The target was an S24/S26 family peptidase from an unclassified Pseudarthrobacter.

Target sequence: MIMFARVSTYRPGPGSSGAPSDETVKRVLGLPGCLGIYYLLGKDNKSLSITLWGDEEALAGSKQQADKIRAETSAEQHMQILGVEEFEVLTQQLAD

Starting minibinder: DQALADAVARAVAESADDEELLARLREIFGPPDEQSSATDEDGEKMHQLQYGDATVFIYADRRRILVYYIVGGETYEFSAPVR

Predicted structure:
């Protein structure tokens, strides 16, 4: 059950695809307690990564490795990190 | 360059906080091509500095500085306590 999210906001630079490599996705999903990831591209030259976690301990425990992955991804993809925020998930529902 | 990585490592070790580190990096590299900063909800500061093909990321809170120096596909990691 997903209980927590970390949302990272980026500004993609010139030539950036705004999408992570398959290797980056595997690294994130390999972190203990990570339940999933979304990458989103917005209209105003902004992208988001949303990582999903089962409990607060997994979210907190992942912070240092997530910081490293974010730095490496941002350098590789020529993105600026605009912010990182953490949230409790209040509602989770996907349509059938 | 390993010599630049060694200089960054020394700057991290010698700096009391992120503001001192930023000043020491300016001495090593000159002004950055681009710089951005952000602060999260818990007060952690993030700095991203571009020096040509090299990038320096600084994560700093009340307790420590964590730095990633990324150049030529290599990542160097340094940390020091905030004093």

All structures and binding outcomes here were computed, and none was measured in an experiment.

The first mutant, p.Ser36His, was expected to bind as well as the starting design, which remained the baseline. In the binder's first strand, Ser36 only grazed the target's Gln80 and Ile81. The larger histidine rested against Gln80, with no evident benefit.

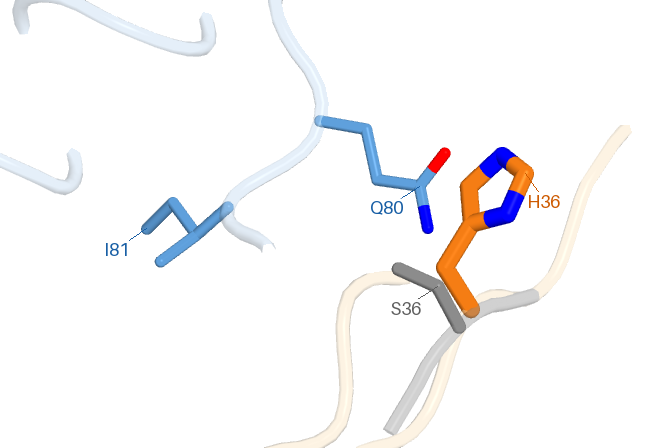
Close-up of p.Ser36His, with the old side chain in gray, the new one in orange and target residues Gln80 and Ile81 in blue. The close-ups each come from a single predicted structure, whose polar contacts are dashed; only those that persist from model to model count as bonds in the text.

The p.Glu41Ala mutant showed predicted binding on par with the baseline. Glu41, in a binder loop, sat near another negative charge, the target's Glu85. Alanine removed that pairing and brushed the target's Val84, but the repulsion had apparently cost little. Glutamate stayed.

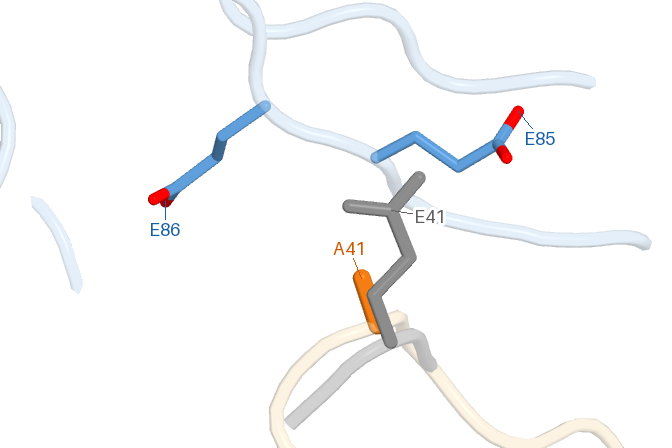
The p.Glu41Ala site with target residues Glu85 and Glu86.

The binder with p.Tyr68Phe was predicted to match the baseline. Tyr68, on the fourth strand, lay against Lys68 and Ala71 of a target helix. Phenylalanine, the same ring without the hydroxyl, kept those contacts and added the target's Asp67. It was not adopted.

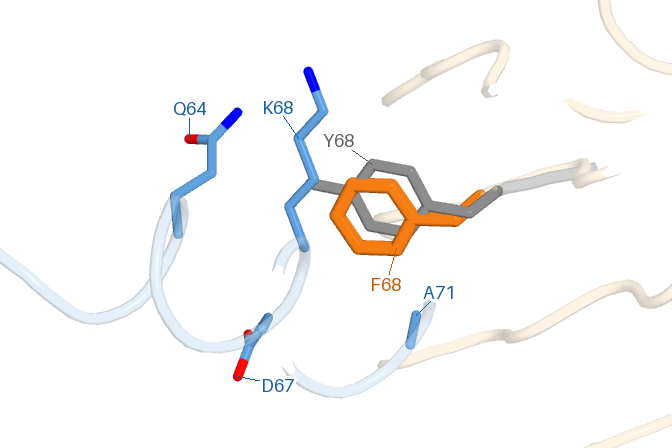
Binder mutation p.Tyr68Phe beside the target's Gln64, Asp67, Lys68 and Ala71.

With p.Glu44Tyr in place, modelled binding was about the same, and the baseline stood. On the binder's second strand, Glu44 formed a salt bridge with the target's Lys63 but also sat near its negatively charged Asp67. Tyrosine leaned on Lys63 and hydrogen-bonded to Asp67, while the binder's Phe57 gained contact with the target's Ala75. These gains may have offset the lost salt bridge.

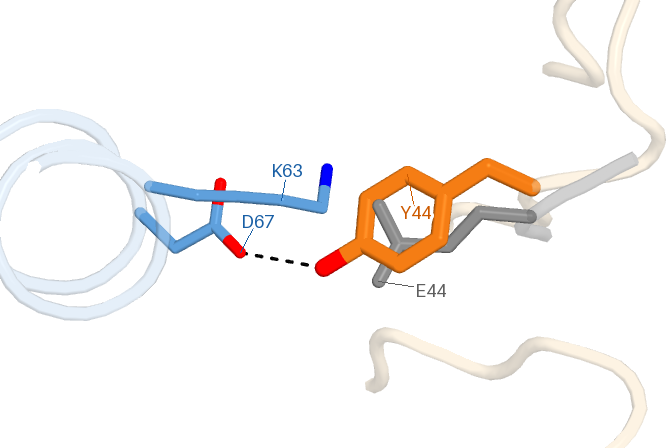
Close-up of p.Glu44Tyr with target residues Lys63 and Asp67.

The p.Gln48Ala mutant was expected to bind far less tightly than the baseline and was dropped. From the second strand, Gln48 hydrogen-bonded to the backbone of the target's Met79 and Ile81 and rested against its Gln80. A glutamine amide can both donate and accept hydrogen bonds, which suits the exposed backbone of a strand. Alanine made no lasting contact, and a new hydrogen bond from the binder's Tyr68 to the backbone of the target's Gln64 did not compensate.

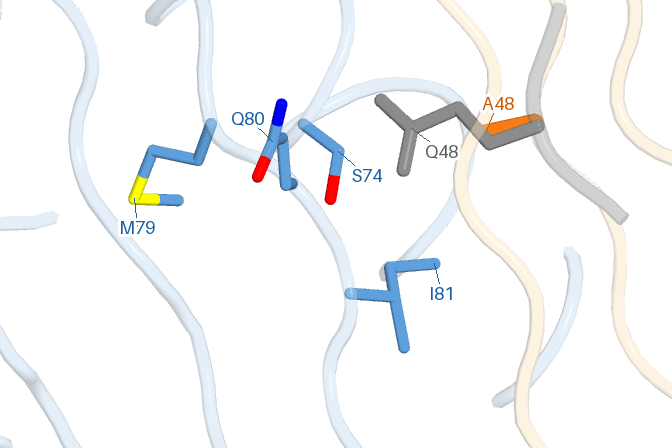
The p.Gln48Ala site with the target's Ser74, Met79, Gln80 and Ile81.

Predicted binding for p.Glu44Asp was level with the baseline, so Glu44 stayed. The shorter aspartate had no consistent contact with the target, giving up both the attraction to its Lys63 and the repulsion from its Asp67. Those effects may have roughly cancelled.

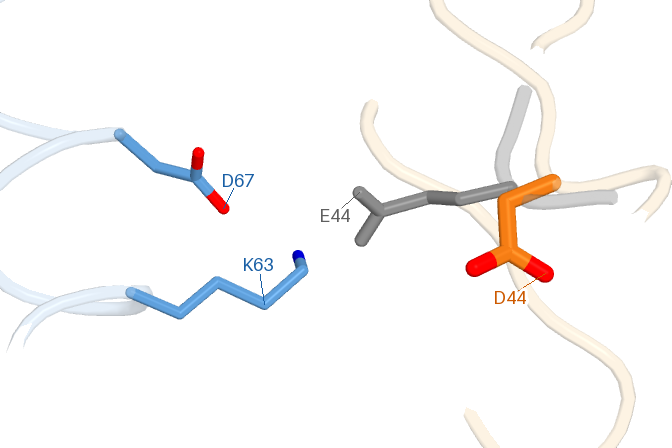
Binder mutation p.Glu44Asp with target residues Lys63 and Asp67.

The binder with p.Leu49Val was predicted to outbind the baseline and took its place. Neither leucine nor valine at this second-strand position made sustained contact with the target, so the contacts did not explain the gain. Valine generally favors strands and might have steadied the one carrying Gln48.

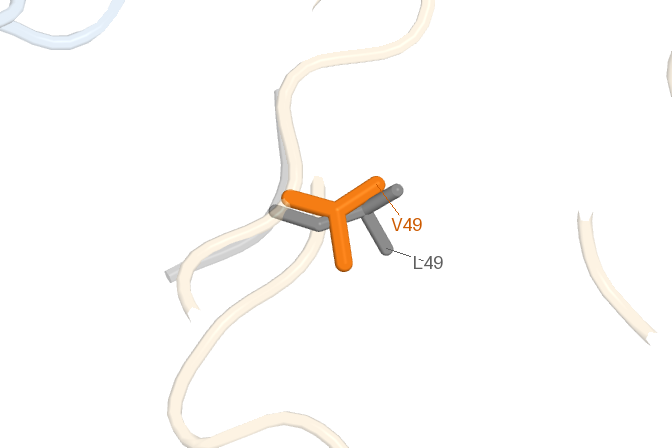
Close-up of p.Leu49Val, with no target residue near enough to draw.

With p.Tyr68Phe added to the Val49 baseline, the binder was computed to bind worse, and tyrosine was retained. As before, phenylalanine kept the target's Lys68 and Ala71 and picked up its Asp67. The contacts gave no reason for the different outcome.

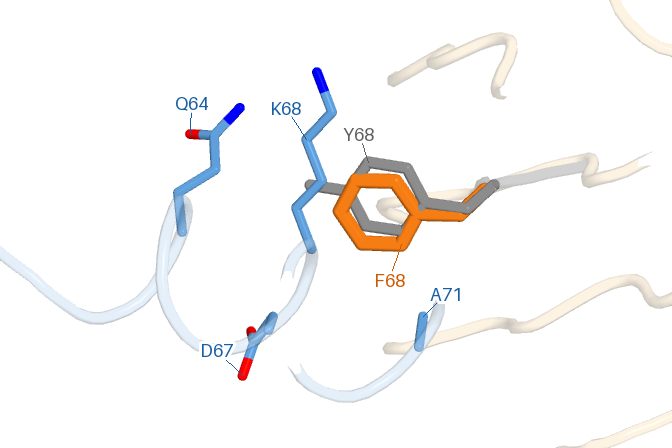
The p.Tyr68Phe site with target residues Gln64, Asp67, Lys68 and Ala71.

The p.Tyr68Asp mutant was expected to bind about as tightly as the baseline. Aspartate only skimmed the target's Lys68 and Ala71, but contacts shifted elsewhere. The binder's Ala38 met the target's Leu82, its Thr39 formed a backbone-to-backbone hydrogen bond with the target's Val84, and its Asp40 replaced Glu44 in the salt bridge to the target's Lys63. The binder's Glu41 and Glu44 also escaped their like-charge pairings. This rearrangement may have made up for the missing ring. The baseline did not change.

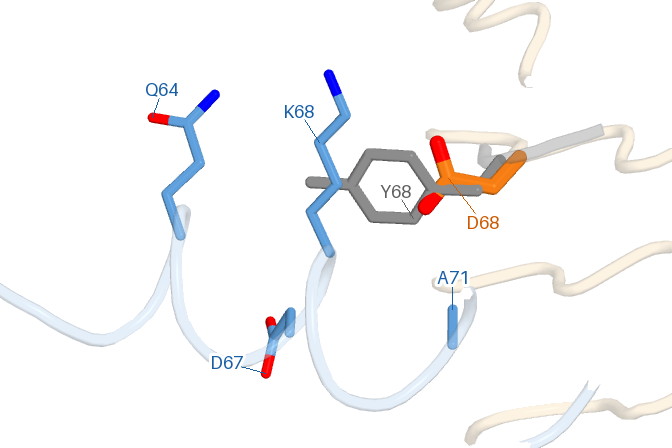
Close-up of p.Tyr68Asp with the target's Gln64, Asp67, Lys68 and Ala71.

Tried again alongside Val49, p.Ser36His showed stronger predicted binding than the baseline. Here Ser36 already touched the target's Gln80 and hydrogen-bonded to it. Histidine preserved both interactions and added a hydrogen bond to the backbone of the target's Ile81. That bond, absent in the earlier attempt, may explain the gain. His36 was carried forward.

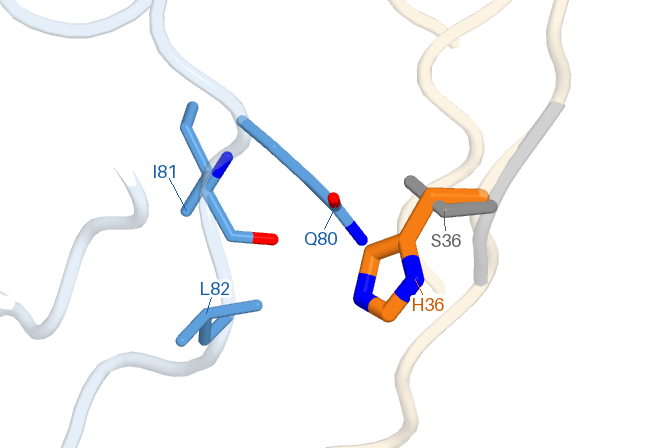
Binder mutation p.Ser36His beside target residues Gln80, Ile81 and Leu82.

The binder with p.Ser79Glu matched the new baseline in predicted binding. Neither serine nor glutamate engaged the target from this fifth-strand position, so the added charge presumably had little to act on. Serine stayed.

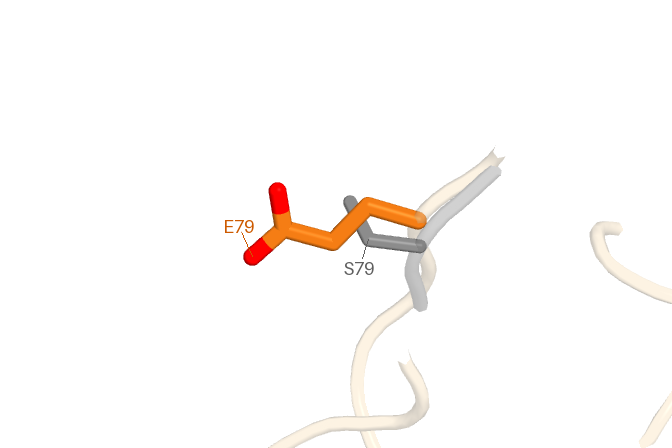
The p.Ser79Glu site, with no target residue close enough to show.

With p.Phe57Trp in place, modelled binding was weaker, and the mutation was set aside. On the third strand, Phe57 touched both the target's helix, at Ala71 and Ser74, and its strand, at Ile81. Tryptophan kept these and reached the target's Arg70, but its bulk may have displaced its neighbors. The binder's Met46 shifted from Ile81 to the target's Gly83 and Val84, while its Gln48 settled against Ile81. The binder's Leu66 lost the target's Gln64, and its Glu77 lost a salt bridge to the target's Lys68.

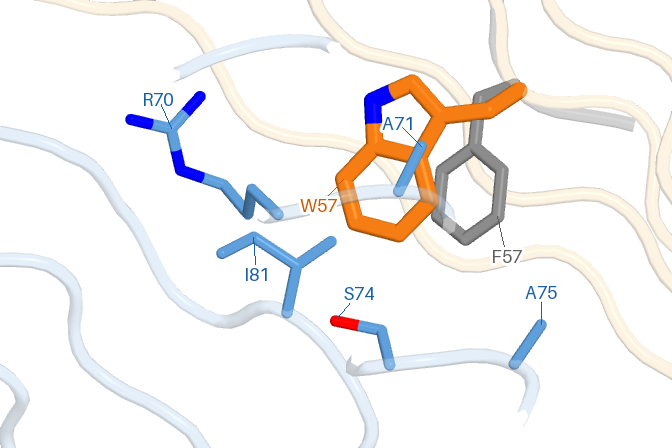
Close-up of p.Phe57Trp with target residues Arg70, Ala71, Ser74, Ala75 and Ile81.

The p.Tyr68His mutant was expected to bind far less tightly than the baseline and was discarded. In this baseline, Tyr68 rested only on the target's Lys68. Histidine touched that residue and the neighboring Asp67, and the binder's Thr55 gained the target's Ala75. However, the binder's Phe57 and Leu66 lost the target's Ser74 and Gln64, respectively, suggesting a poorer fit along the helix.

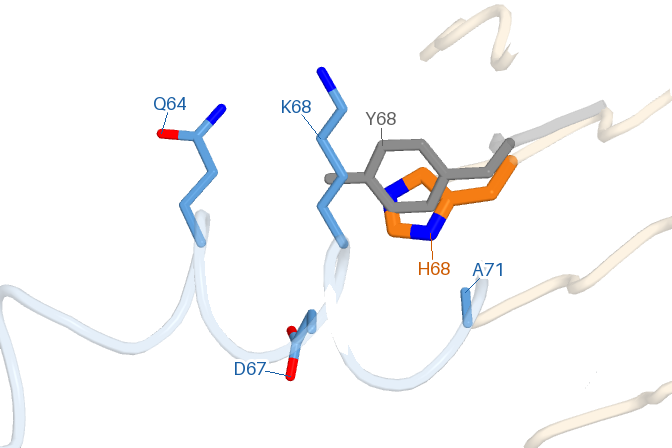
The p.Tyr68His site with the target's Gln64, Asp67, Lys68 and Ala71.

The p.Tyr68Asn mutant showed much weaker predicted binding than the baseline, so tyrosine stayed. Asparagine contacted the target's Ala71 as well as its Lys68, which the binder's Thr75 now touched too. Meanwhile, the binder's Glu77 traded its salt bridge with Lys68 for a hydrogen bond to the target's Gln64. That trade may have hurt. Losing the ring could hardly be the whole explanation, since aspartate had been tolerated on an earlier baseline.

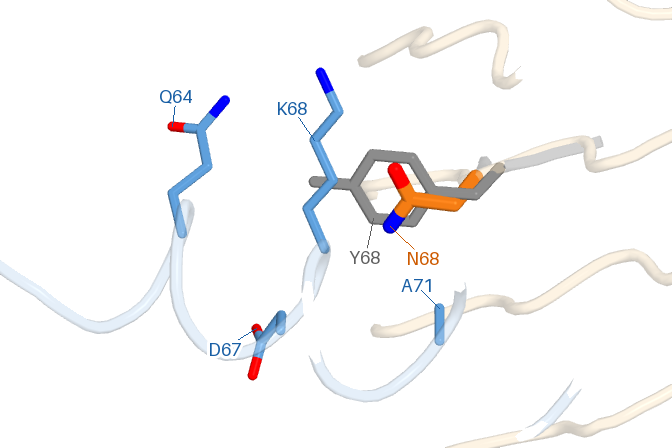
Binder mutation p.Tyr68Asn with target residues Gln64, Asp67, Lys68 and Ala71.

The binder with p.Ala38Thr was predicted to outperform the baseline, and the mutation was kept. Ala38, on the first strand, had no stable target contact, whereas threonine lightly brushed the target's Ile81 and Leu82. The binder's Gln48 also stopped resting against the target's Gln80. Such faint contacts hardly explained the gain, though threonine's preference for strands may have helped.

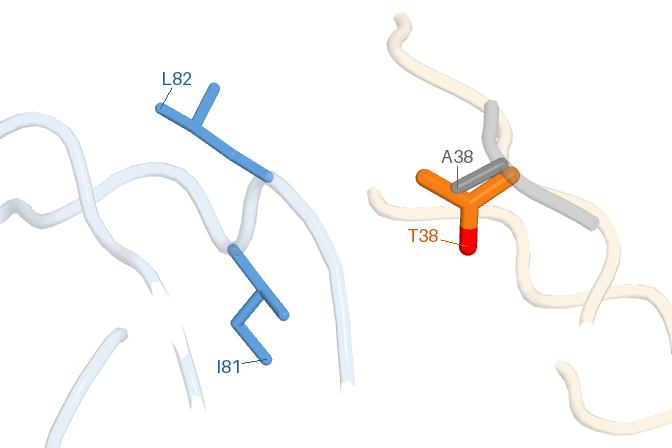
Close-up of p.Ala38Thr with the target's Ile81 and Leu82.

With p.Phe57Leu in place, the binder was computed to bind worse than the Thr38 baseline. Leucine held on to the target's Ala71 and Ile81 but lost its Ser74. The binder's Gln48 gained a hydrogen bond to that serine and contact with the target's Gln80 and Ile81, while the salt bridge from the binder's Glu77 to the target's Lys68 disappeared. Phenylalanine stayed, apparently a better fit than either a larger or a smaller side chain.

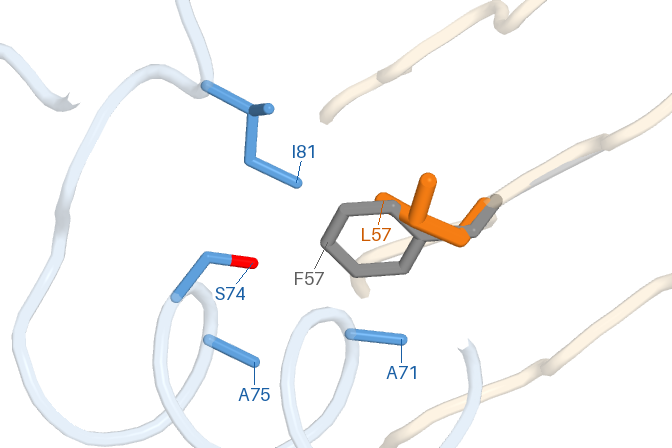
The p.Phe57Leu site with target residues Ala71, Ser74, Ala75 and Ile81.

The p.Gln48Tyr mutant was expected to bind far more weakly than the baseline and was rejected. The binder could not be placed reliably on the target, so its new contacts were unknown. Like alanine, tyrosine lacks glutamine's amide and probably could not reproduce the hydrogen bonds to the backbone of the target's Met79 and Ile81.

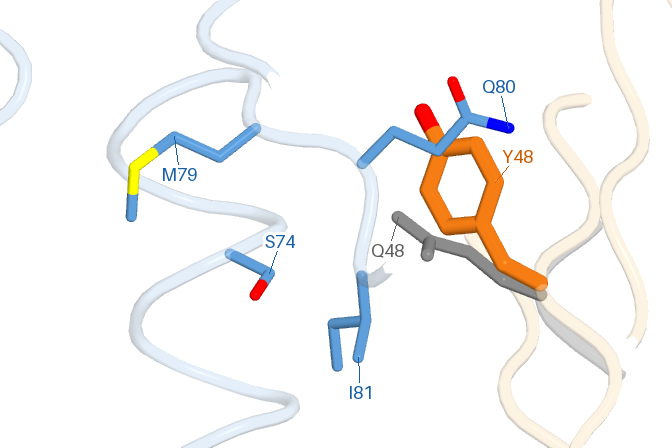
Binder mutation p.Gln48Tyr with the target's Ser74, Met79, Gln80 and Ile81.

On the Thr38 baseline, p.Tyr68Phe showed essentially unchanged predicted binding. Tyrosine touched only the target's Lys68, while phenylalanine also reached its Asp67 and Ala71, and the binder's Glu77 gained a hydrogen bond to the target's Gln64. The extra contacts brought no evident advantage, and the mutation was not kept.

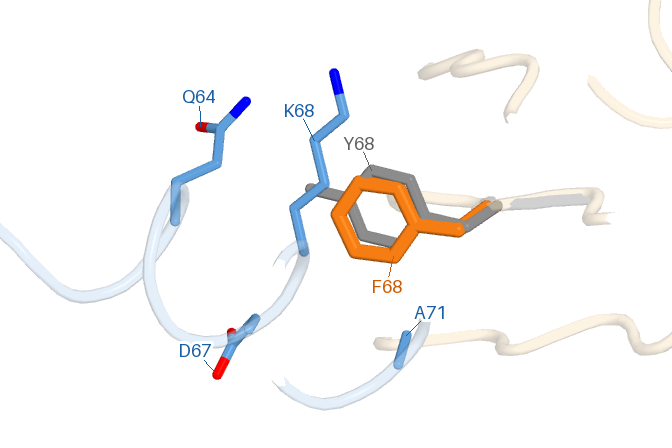
Close-up of p.Tyr68Phe with target residues Gln64, Asp67, Lys68 and Ala71.

The best design overall carried p.Ser36His/p.Ala38Thr/p.Leu49Val. It was predicted to bind far better than the starting design, with a confidently modelled interface.

Final sequence: DQALADAVARAVAESADDEELLARLREIFGPPDEQHSTTDEDGEKMHQVQYGDATVFIYADRRRILVYYIVGGETYEFSAPVR

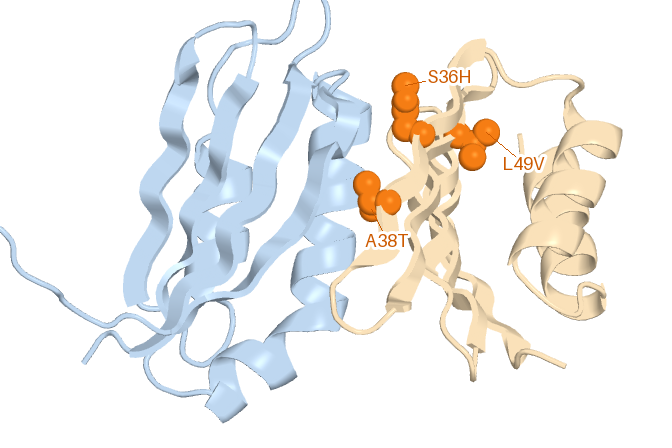
The whole final complex, with the target in pale blue, the binder in pale orange and the side chains that differ from the start as orange spheres.

The predictions favored a binder that hydrogen-bonded to the target's strand and covered the adjacent helix. Along the strand, they called for glutamine at binder position 48, bonded to the backbone of the target's Met79 and Ile81, with the binder's Met46 lying against Ile81. Histidine at binder position 36, bonded to the target's Gln80, helped once Val49 was present, although its bond to Ile81 was absent from the final model. Strand-favoring threonine at 38 and valine at 49 each helped with little or no direct contact.

Along the helix, the predictions favored phenylalanine at binder position 57, against the target's Ala71, Ser74 and Ile81. Tyrosine was the safest choice at binder position 68, where phenylalanine was neutral or worse and aspartate was tolerated with a rearranged interface. The binder's Tyr59, Leu66 and Ile70 supplied further packing, its Arg64 and Thr75 hydrogen-bonded to the target's Gln64 and Glu72, and its Glu77 paired with the target's Lys68. None of these supporting residues was mutated, though every mutant that lost the Glu77 salt bridge fared worse.

The binder changes to avoid, according to the predictions, were alanine or tyrosine at 48, tryptophan or leucine at 57, and histidine or asparagine at 68. The mutations tried at 41, 44 and 79 made little difference, and added contacts alone were no guarantee of better predicted binding.